# Side-chain preferences of a nanobody against a DUF6504 domain

An arginine near the amino terminus marked the binding site on the target, a bacterial DUF6504 domain-containing protein. The rest of the site lay mostly on β-strands carrying aromatic, polar and charged side chains. All structures and binding effects described here were computed rather than measured.

Target sequence: MRREAIDEAVAVRADFHGGTVKPVAFRRRGREHRVVRVNAHWVDRSGRHPRFYFSVTAEDGDIYQLQLHAGDLVWWLDSVTLEG

Starting nanobody (VHH): QVQLQESGGGLVQAGGSLRLSCAVSGSIFSNSDMDWYRQAPGKQRELVASLIRGGYTIYADSVKGRFTITRDNAKNTVYLQMNSLKPEDTAVYYCHALRLRTSPGSRVKAYWGQGTQVTVSS

Modelled complex:
């Protein structure tokens, strides 16, 4: 088990409902990763615009840290935690 | 300037318990996922426990059910409670923070403590 910093902008497909956002898939380097579980989420409101953070488990079993910056609507992949 | 400092290591008999602590500077603590790694002699450093912001925990299979990672936000401190210790848990234990992207110009950044020795005698 290891953690890697990624620090990349990524494309995310998300559901928006009732003022909430739920990532359902993301694409990185030509590969789609389907989200099978949102493990945790929180909001950082310390900056000029909020950042919405999501820890997700993808179909490959790896755990990804995603965030949405509300000011520009760009999603970032901050890190991955790998089983191997 | 020390940003992460481990304590609580030592010698313990098999079956015993220890609690490790990691004091973290406030600027790092508030924006990081917190981890414990260990490195035994002749082995690669391995991630044994992670506490994701928002409260989600991840454990290596070798420590599940025996180790518990927690945090105290008032003290900017992360703990590793280690129960039912085995000789194979003998290692230097490192606190690690992965600070997440938080503002324009910031990047994801890793911070390491200096390590604390845990020795489990049979």
């Amino acid at each position: 088990m290891r953690r890697e910093a990624i620090d990349e902008a990524v494309a995310v497909r998300a559901d928006f409902h009732g003022g909430t956002v739920k990532p359902v898939a993301f694409r990185r380097r030509g590969r789609e990763h389907r989200v099978v579980r949102v493990n945790a989420h929180w909001v950082d409101r310390s900056g000029r615009h909020p950042r919405f953070y999501f820890s997700v488990t993808a179909e490959d079993g790896d755990i990804y840290q995603l965030q949405l910056h509300a000011g520009d609507l760009v999603w970032w992949l901050d890190s991955v935690t790998l089983e191997g | 300037q020390v940003q992460l400092q481990e304590s609580g290591g030592g010698l313990v008999q098999a079956g015993g318990s220890l609690r490790l602590s990691c004091a973290v500077s406030g600027s790092i603590f508030s924006n990081s996922d917190m981890d414990w790694y260990r490195q035994a002699p002749g082995k690669q450093r391995e991630l044994v426990a992670s506490l994701i912001r928002g409260g989600y925990t991840i454990y290596a299979d070798s420590v599940k059910g025996r180790f518990t990672i927690t945090r105290d936000n008032a003290k900017n401190t992360v703990y590793l409670q280690m129960n039912s210790l085995k000789p194979e848990d003998t290692a230097v234990y490192y606190c690690h923070a992965l600070r997440l992207r938080t503002s324009p110009g910031s990047r994801v950044k890793a911070y390491w403590g200096q390590g604390t020795q845990v020795t489990v005698s049979s």

Residues are numbered sequentially along each chain, not by an antibody scheme. Initially, binder Asp33 and Asp35 in CDR1 formed salt bridges with that arginine, target Arg3. CDR2 lay against target Asn39, Trp42 and Ile63, while CDR3 reached target Asp7, Tyr53 and Trp76. Each variant was made from, and compared with, the best design so far, termed the reference.

## CDR3 and the strand surface

The first variant combined D33L and L100P. Binder Asp33 had paired with target Arg3 and hydrogen-bonded to Gln65, while Leu100 had rested against target Trp42, Tyr53, Gln65 and Asp78. With both introduced, predicted affinity held steady, and the reference was kept. Leu33 lay against Arg3 and Gln65, and Pro100 retained only Tyr53. New contacts, including binder Ile52 with target Trp42, may have offset the losses.

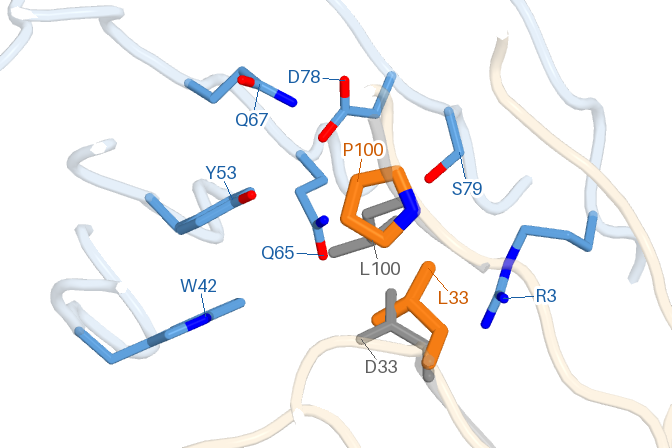
L100P and D33L, with old side chains in gray, new ones in orange, and target residues including Arg3, Tyr53 and Gln65 in blue. Throughout, dashed lines are the polar contacts of just the one model drawn; the discussion ignores those that don't recur across predictions.

Y59N altered a CDR2 tyrosine that grazed target Met1, and V108L a CDR3 valine that contacted target Ala5, Asp7 and Asp78. This pair was predicted to bind more tightly and became the reference. Asn59 remained peripheral, while Leu108 kept the backbone hydrogen bond to Asp7 and touched both aspartates. Elsewhere, binder Arg53 gained a salt bridge to target Asp44. The longer leucine may have fitted better, although the substitutions were not separated.

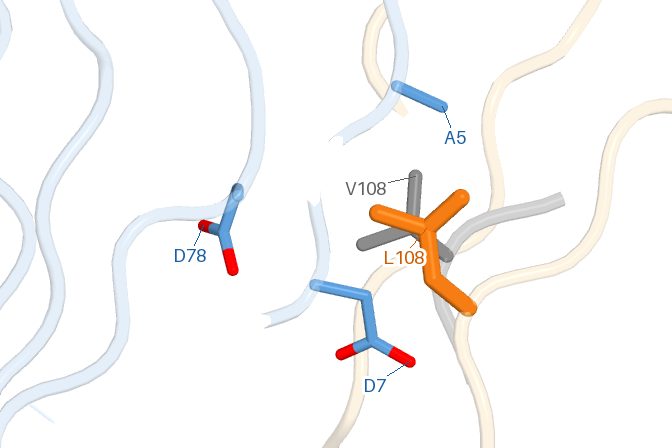
V108L beside target Ala5, Asp7 and Asp78.

Y56S and L108N replaced the CDR2 ring lying on target Asn39 and the leucine against target Asp7 and Asp78. After these substitutions, computed affinity was far lower. The complex could not be modelled reliably, so no new contacts could be assigned. Exchanging bulky side chains for small polar ones plausibly removed packing surface.

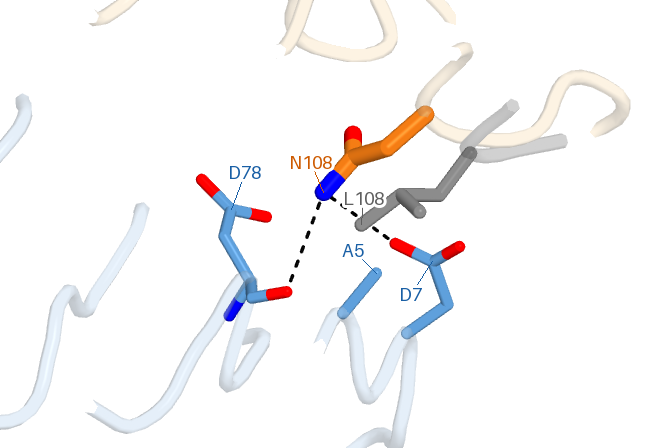
L108N with target Ala5, Asp7 and Asp78.

A110E changed a CDR3 alanine that had no persistent contact with the target. The variant gave a predicted gain in affinity and was carried forward. Glu110 reached target Ala5 without forming a salt bridge, suggesting that its added length contributed to the benefit.

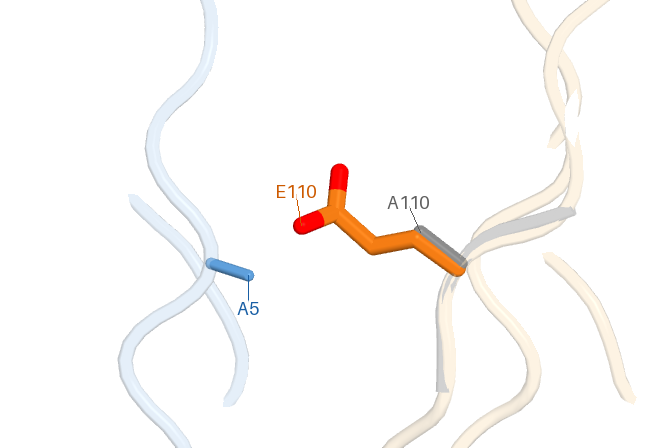
A110E beside target Ala5.

## The middle of CDR3 and neighbouring CDR1

R101S was combined with P104V. Binder Arg101 had formed a salt bridge with target Asp7, made a backbone hydrogen bond to Gln67 and lain against His69 and Trp76; Pro104 had only brushed target His69, Asp72 and Trp76. Modelled affinity stood far below that of the reference. Ser101 made a backbone hydrogen bond to target Arg51, which Val104 scarcely reached. Loss of the arginine's charge and reach was a likely cause, though removing proline may also have loosened the loop.

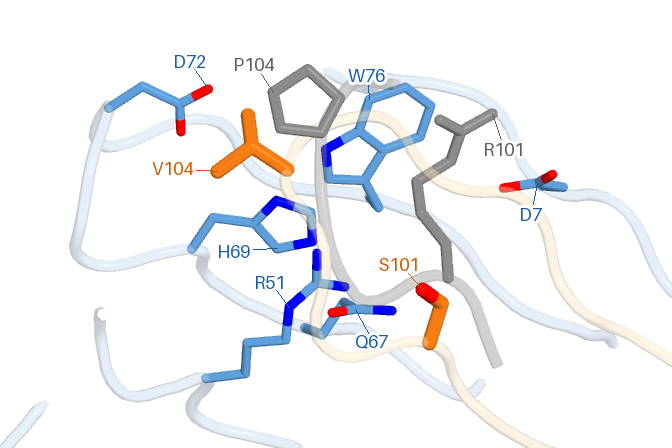
R101S and P104V with target Asp7, Arg51, His69 and Trp76.

N31L changed a CDR1 residue at the fringe of target Asp44, Arg51 and Tyr53, and T102Y a CDR3 residue resting on Arg51. With these introduced, predicted affinity was essentially unchanged, and neither was retained. Leu31 stayed marginal and Tyr102 still lay on Arg51, while binder Glu110 left target Ala5. The added hydrophobic surface apparently found little to cover.

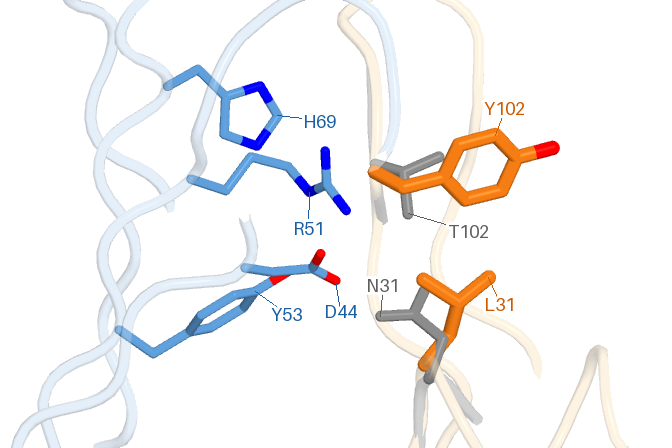
T102Y and N31L near target Asp44, Arg51, Tyr53 and His69.

N31D and R101Y altered the same peripheral asparagine and the arginine paired with target Asp7. This variant was predicted to bind much more loosely. Asp31 made no lasting contact, Tyr101 merely grazed target Gln67, and binder Leu108 lost its hydrogen bond to Asp7. A neutral ring seemed a poor substitute for a flexible cation, although Asp31 may have contributed.

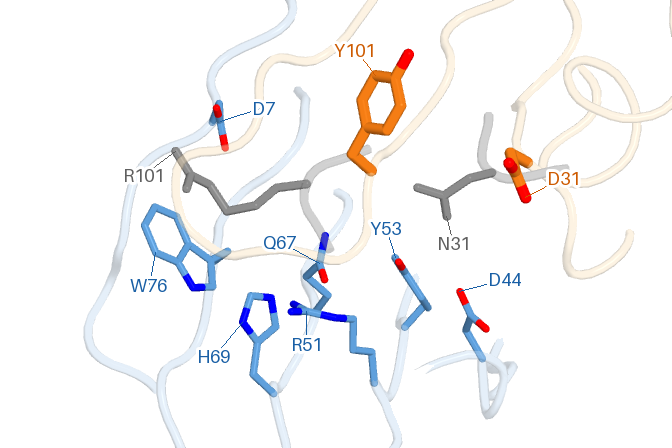
R101Y and N31D with target Asp7, Asp44, Gln67 and Trp76.

D33G removed a carboxylate paired with target Arg3, while L100R replaced the leucine on target Tyr53 and Asp78. Afterwards, expected affinity was much lower. Gly33 had no stable contact, and Arg100 lay against target Arg51, bringing positive charges together. Since the first variant had tolerated losing Asp33, this repulsion was a plausible explanation, as was the flexibility of glycine.

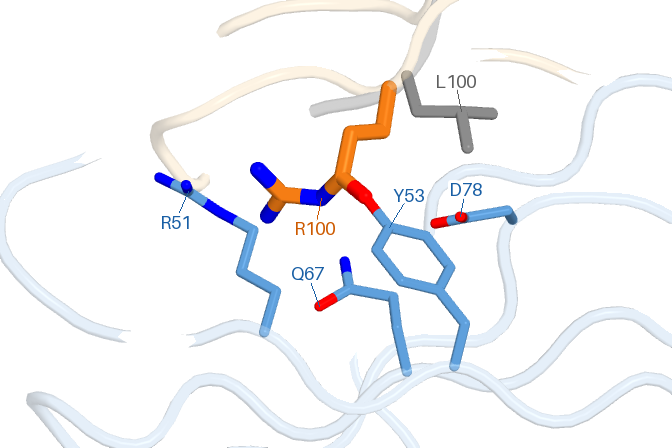
L100R among target Arg51, Tyr53, Gln67 and Asp78.

## The Asp7 and Asn39 regions of the target

T102V and L108G changed the threonine on target Arg51 and the leucine on target Asp7 and Asp78. The result was a large predicted loss of affinity. Val102 hydrogen-bonded to Arg51 through its backbone, but Gly108 hardly reached Asp7, and binder Arg101 lost its salt bridge there. The leucine may therefore have helped hold CDR3 in position over Asp7.

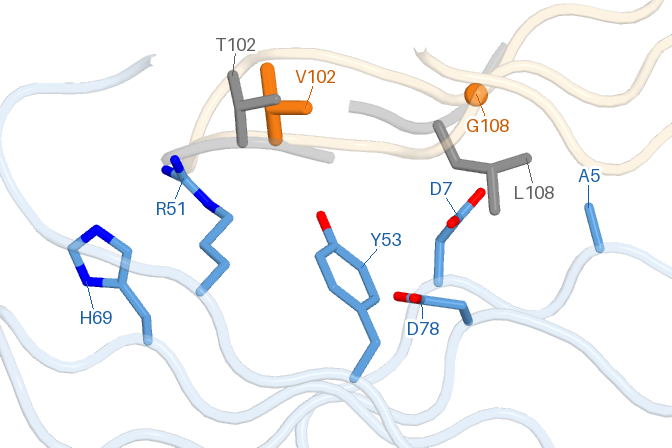
L108G and T102V with target Asp7, Arg51 and Asp78.

Y56F removed the hydroxyl from the ring against target Asn39 and Ile63, and L108V restored the original valine beside target Asp7 and Asp78. Computed affinity stood well below that of the reference. Both new residues kept their predecessors' partners, so local contacts did not explain the large drop. Binder Thr102 and Glu110 lost their packing on target Arg51 and Ala5, respectively, hinting that CDR3 had shifted.

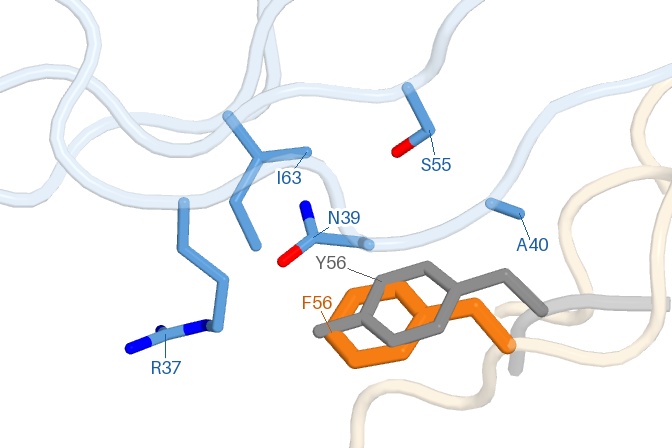
Y56F near target Arg37, Asn39 and Ile63.

R101L alone replaced the arginine that engaged target Asp7, Gln67, His69 and Trp76. With leucine introduced, predicted affinity fell sharply. Leu101 had no persistent contact, and new salt bridges from binder Arg107 to target Asp7 and Asp78 did not compensate. This variant isolated the importance of Arg101, whose length and charge probably let it cover aromatic rings while reaching a carboxylate.

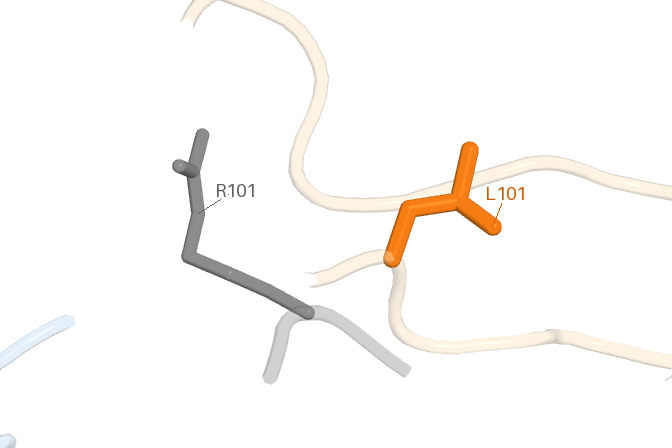
R101L, with the old binder superimposed on the new pose.

D35Y and Y56R replaced an aspartate paired with target Arg3 and the tyrosine on target Asn39 and Ile63. This design was expected to bind far more weakly. Tyr35 lay against Arg3, Arg56 kept only Asn39, and binder Asp33 also lost its salt bridge. Leaving Arg3 without its acidic partners probably mattered, as may the loss of framework Leu47's backbone hydrogen bond with target Met1.

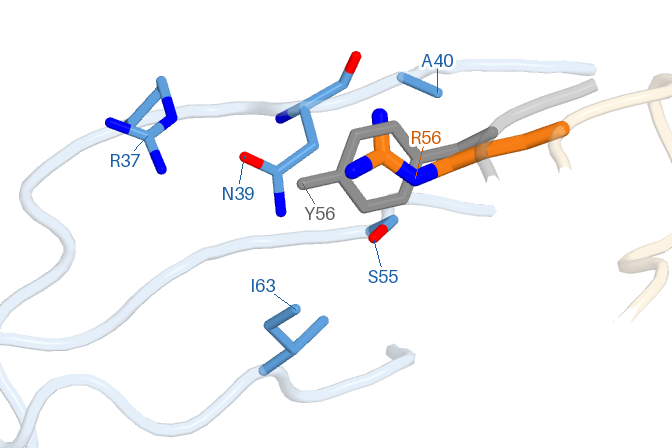
Y56R near target Arg37, Asn39 and Ile63.

Y56F, at the Asn39 and Ile63 contact, was next paired with R101N, at the salt bridge to target Asp7. After these changes, modelled affinity was far lower. Phe56 preserved the ring's packing, whereas Asn101 offered only a backbone hydrogen bond to target Tyr53. The short, neutral amide presumably could not replace the arginine.

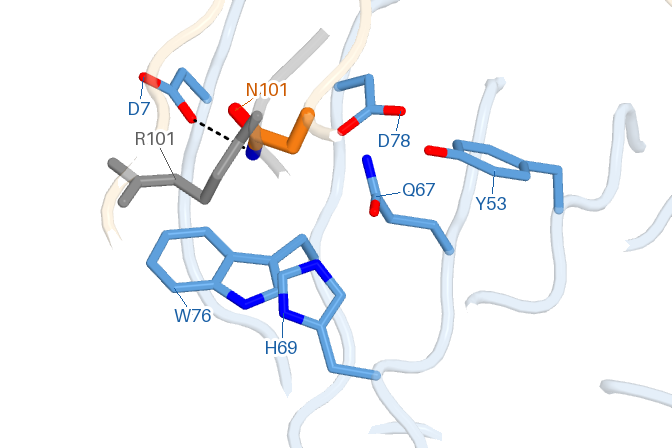
R101N with target Asp7, Tyr53, Gln67 and Trp76.

G54A changed a CDR2 glycine that skimmed target Ala40 and Trp42, while R101L again removed the partner of target Asp7. The variant showed a large loss in predicted affinity. Ala54 settled against Trp42, but Leu101 again found no stable partner. The added methyl group evidently could not make up for the missing arginine.

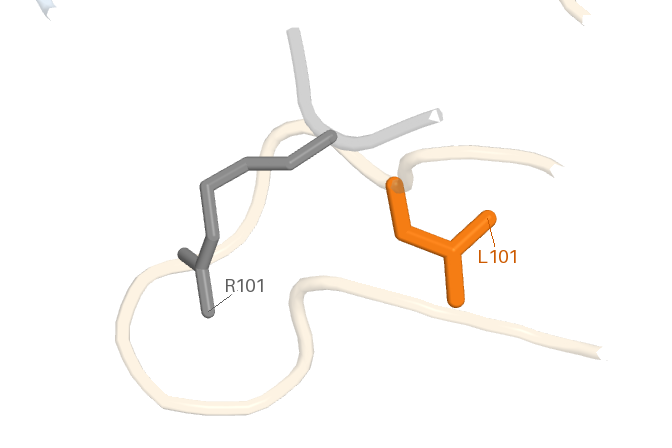
R101L in the variant also carrying G54A, with the old binder overlaid on the new pose.

Y56F was then combined with L100I, altering the ring on target Asn39 and Ile63 and the leucine on target Tyr53 and Asp78. Computed affinity stood about level with that of the reference, which was retained. Both residues kept those contacts. The Tyr56 hydroxyl thus appeared dispensable, pointing to L108V and R101N as the likelier causes of the earlier losses involving Y56F.

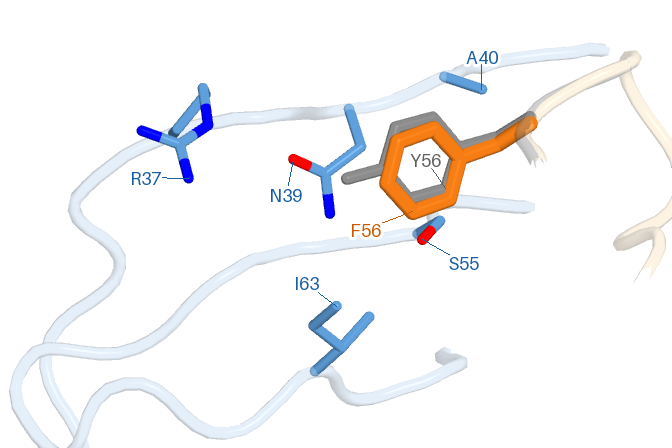
Y56F in the variant also carrying L100I, beside target Asn39 and Ile63.

## Around target Arg3 and Trp42

F29S replaced a CDR1 phenylalanine without lasting target contact, and L98F enlarged a CDR3 leucine just within reach of target Arg3, Ala5 and Ser79. With both introduced, predicted affinity fell steeply. Phe98 packed against those residues, while binder Glu110 lost Ala5. The contacts did not settle the cause: the rigid ring may have crowded the site, or Ser29 may have weakened the internal support of CDR1.

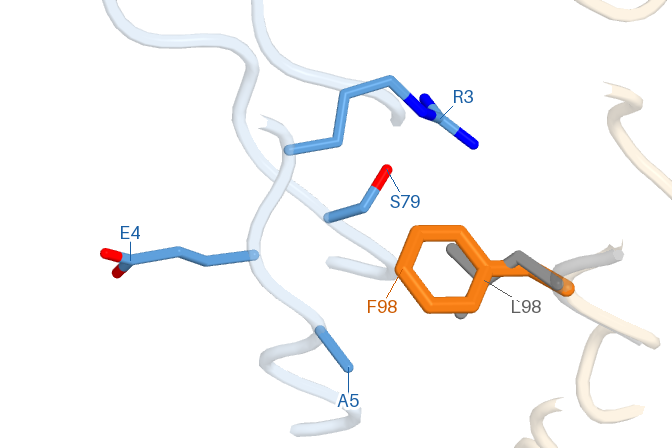
L98F beside target Arg3, Glu4, Ala5 and Ser79.

R53V and L98M changed a CDR2 arginine, which had contacted target Trp42 and Tyr53 and paired with Asp44, together with the same loosely engaged leucine. This variant was predicted to bind more tightly and became the reference. Met98 packed against target Arg3, Ala5 and Ser79, while binder Val53 and Ile52 lay on Trp42. Framework Tyr37 gained a hydrogen bond to the Arg3 backbone. A flexible methionine and hydrophobic cover for the tryptophan may together have outweighed the lost salt bridge.

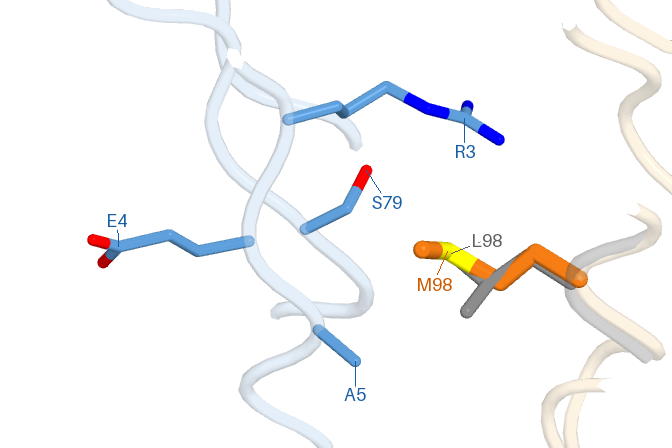
L98M beside target Arg3, Glu4, Ala5 and Ser79.

S50W enlarged a CDR2 serine at the edge of target Arg3, and R101V removed the arginine spanning target Asp7, Gln67, His69 and Trp76. Afterwards, expected affinity was far lower. No dependable binding geometry emerged. The outcome agreed with the other replacements of Arg101, so any additional crowding by Trp50 could not be distinguished.

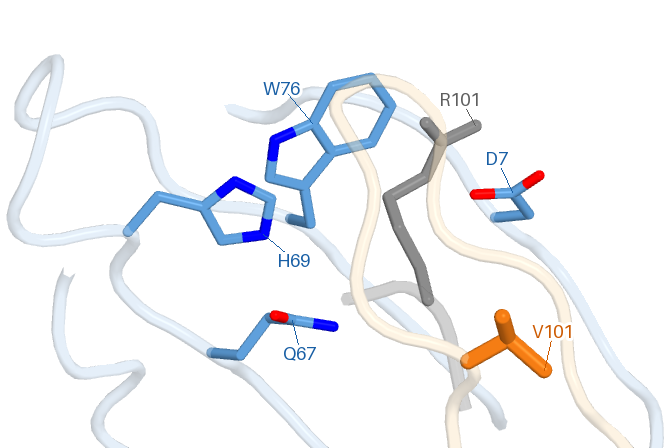
R101V with target Asp7, Gln67, His69 and Trp76.

## The interface as a whole

The best design carried R53V, Y59N, L98M, V108L and A110E, and was predicted to bind far better than the starting nanobody.

Final sequence: QVQLQESGGGLVQAGGSLRLSCAVSGSIFSNSDMDWYRQAPGKQRELVASLIVGGYTINADSVKGRFTITRDNAKNTVYLQMNSLKPEDTAVYYCHAMRLRTSPGSRLKEYWGQGTQVTVSS

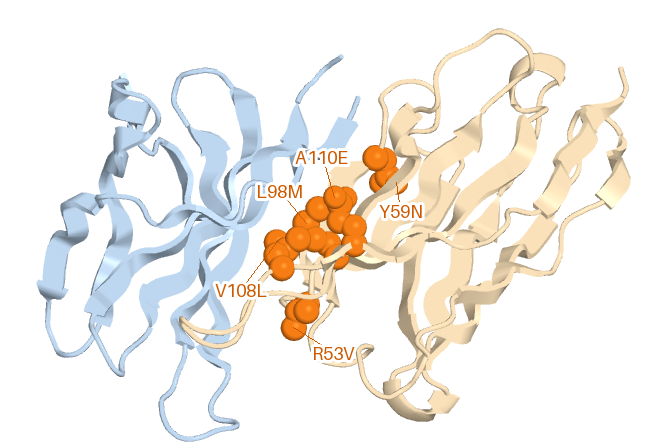
The whole final complex, with the target in pale blue, the binder in pale orange and side chains differing from the start as orange spheres.

The predictions most clearly favored arginine at binder position 101, pairing with target Asp7 and lying against His69 and Trp76. Nearby, they favored leucine at 108, against target Asp7 and Asp78, and glutamate at 110, reaching target Ala5. Methionine at 98 and valine at 53 were favored as a pair, covering the target's Arg3 region and Trp42, respectively. The best model also kept an acidic residue at 35 for target Arg3, an aromatic ring at 56 for Asn39 and an aliphatic residue at 100 for Tyr53. Binder Leu47 and Ile58 covered the target's amino terminus but were never varied.

The predictions argued against replacing Arg101 and against shortening Leu108. With less certainty, because each was seen in just one paired variant, they also disfavored a positive charge at 100 beside target Arg51, removal of the Asp35 carboxylate, and serine at 29 combined with phenylalanine at 98.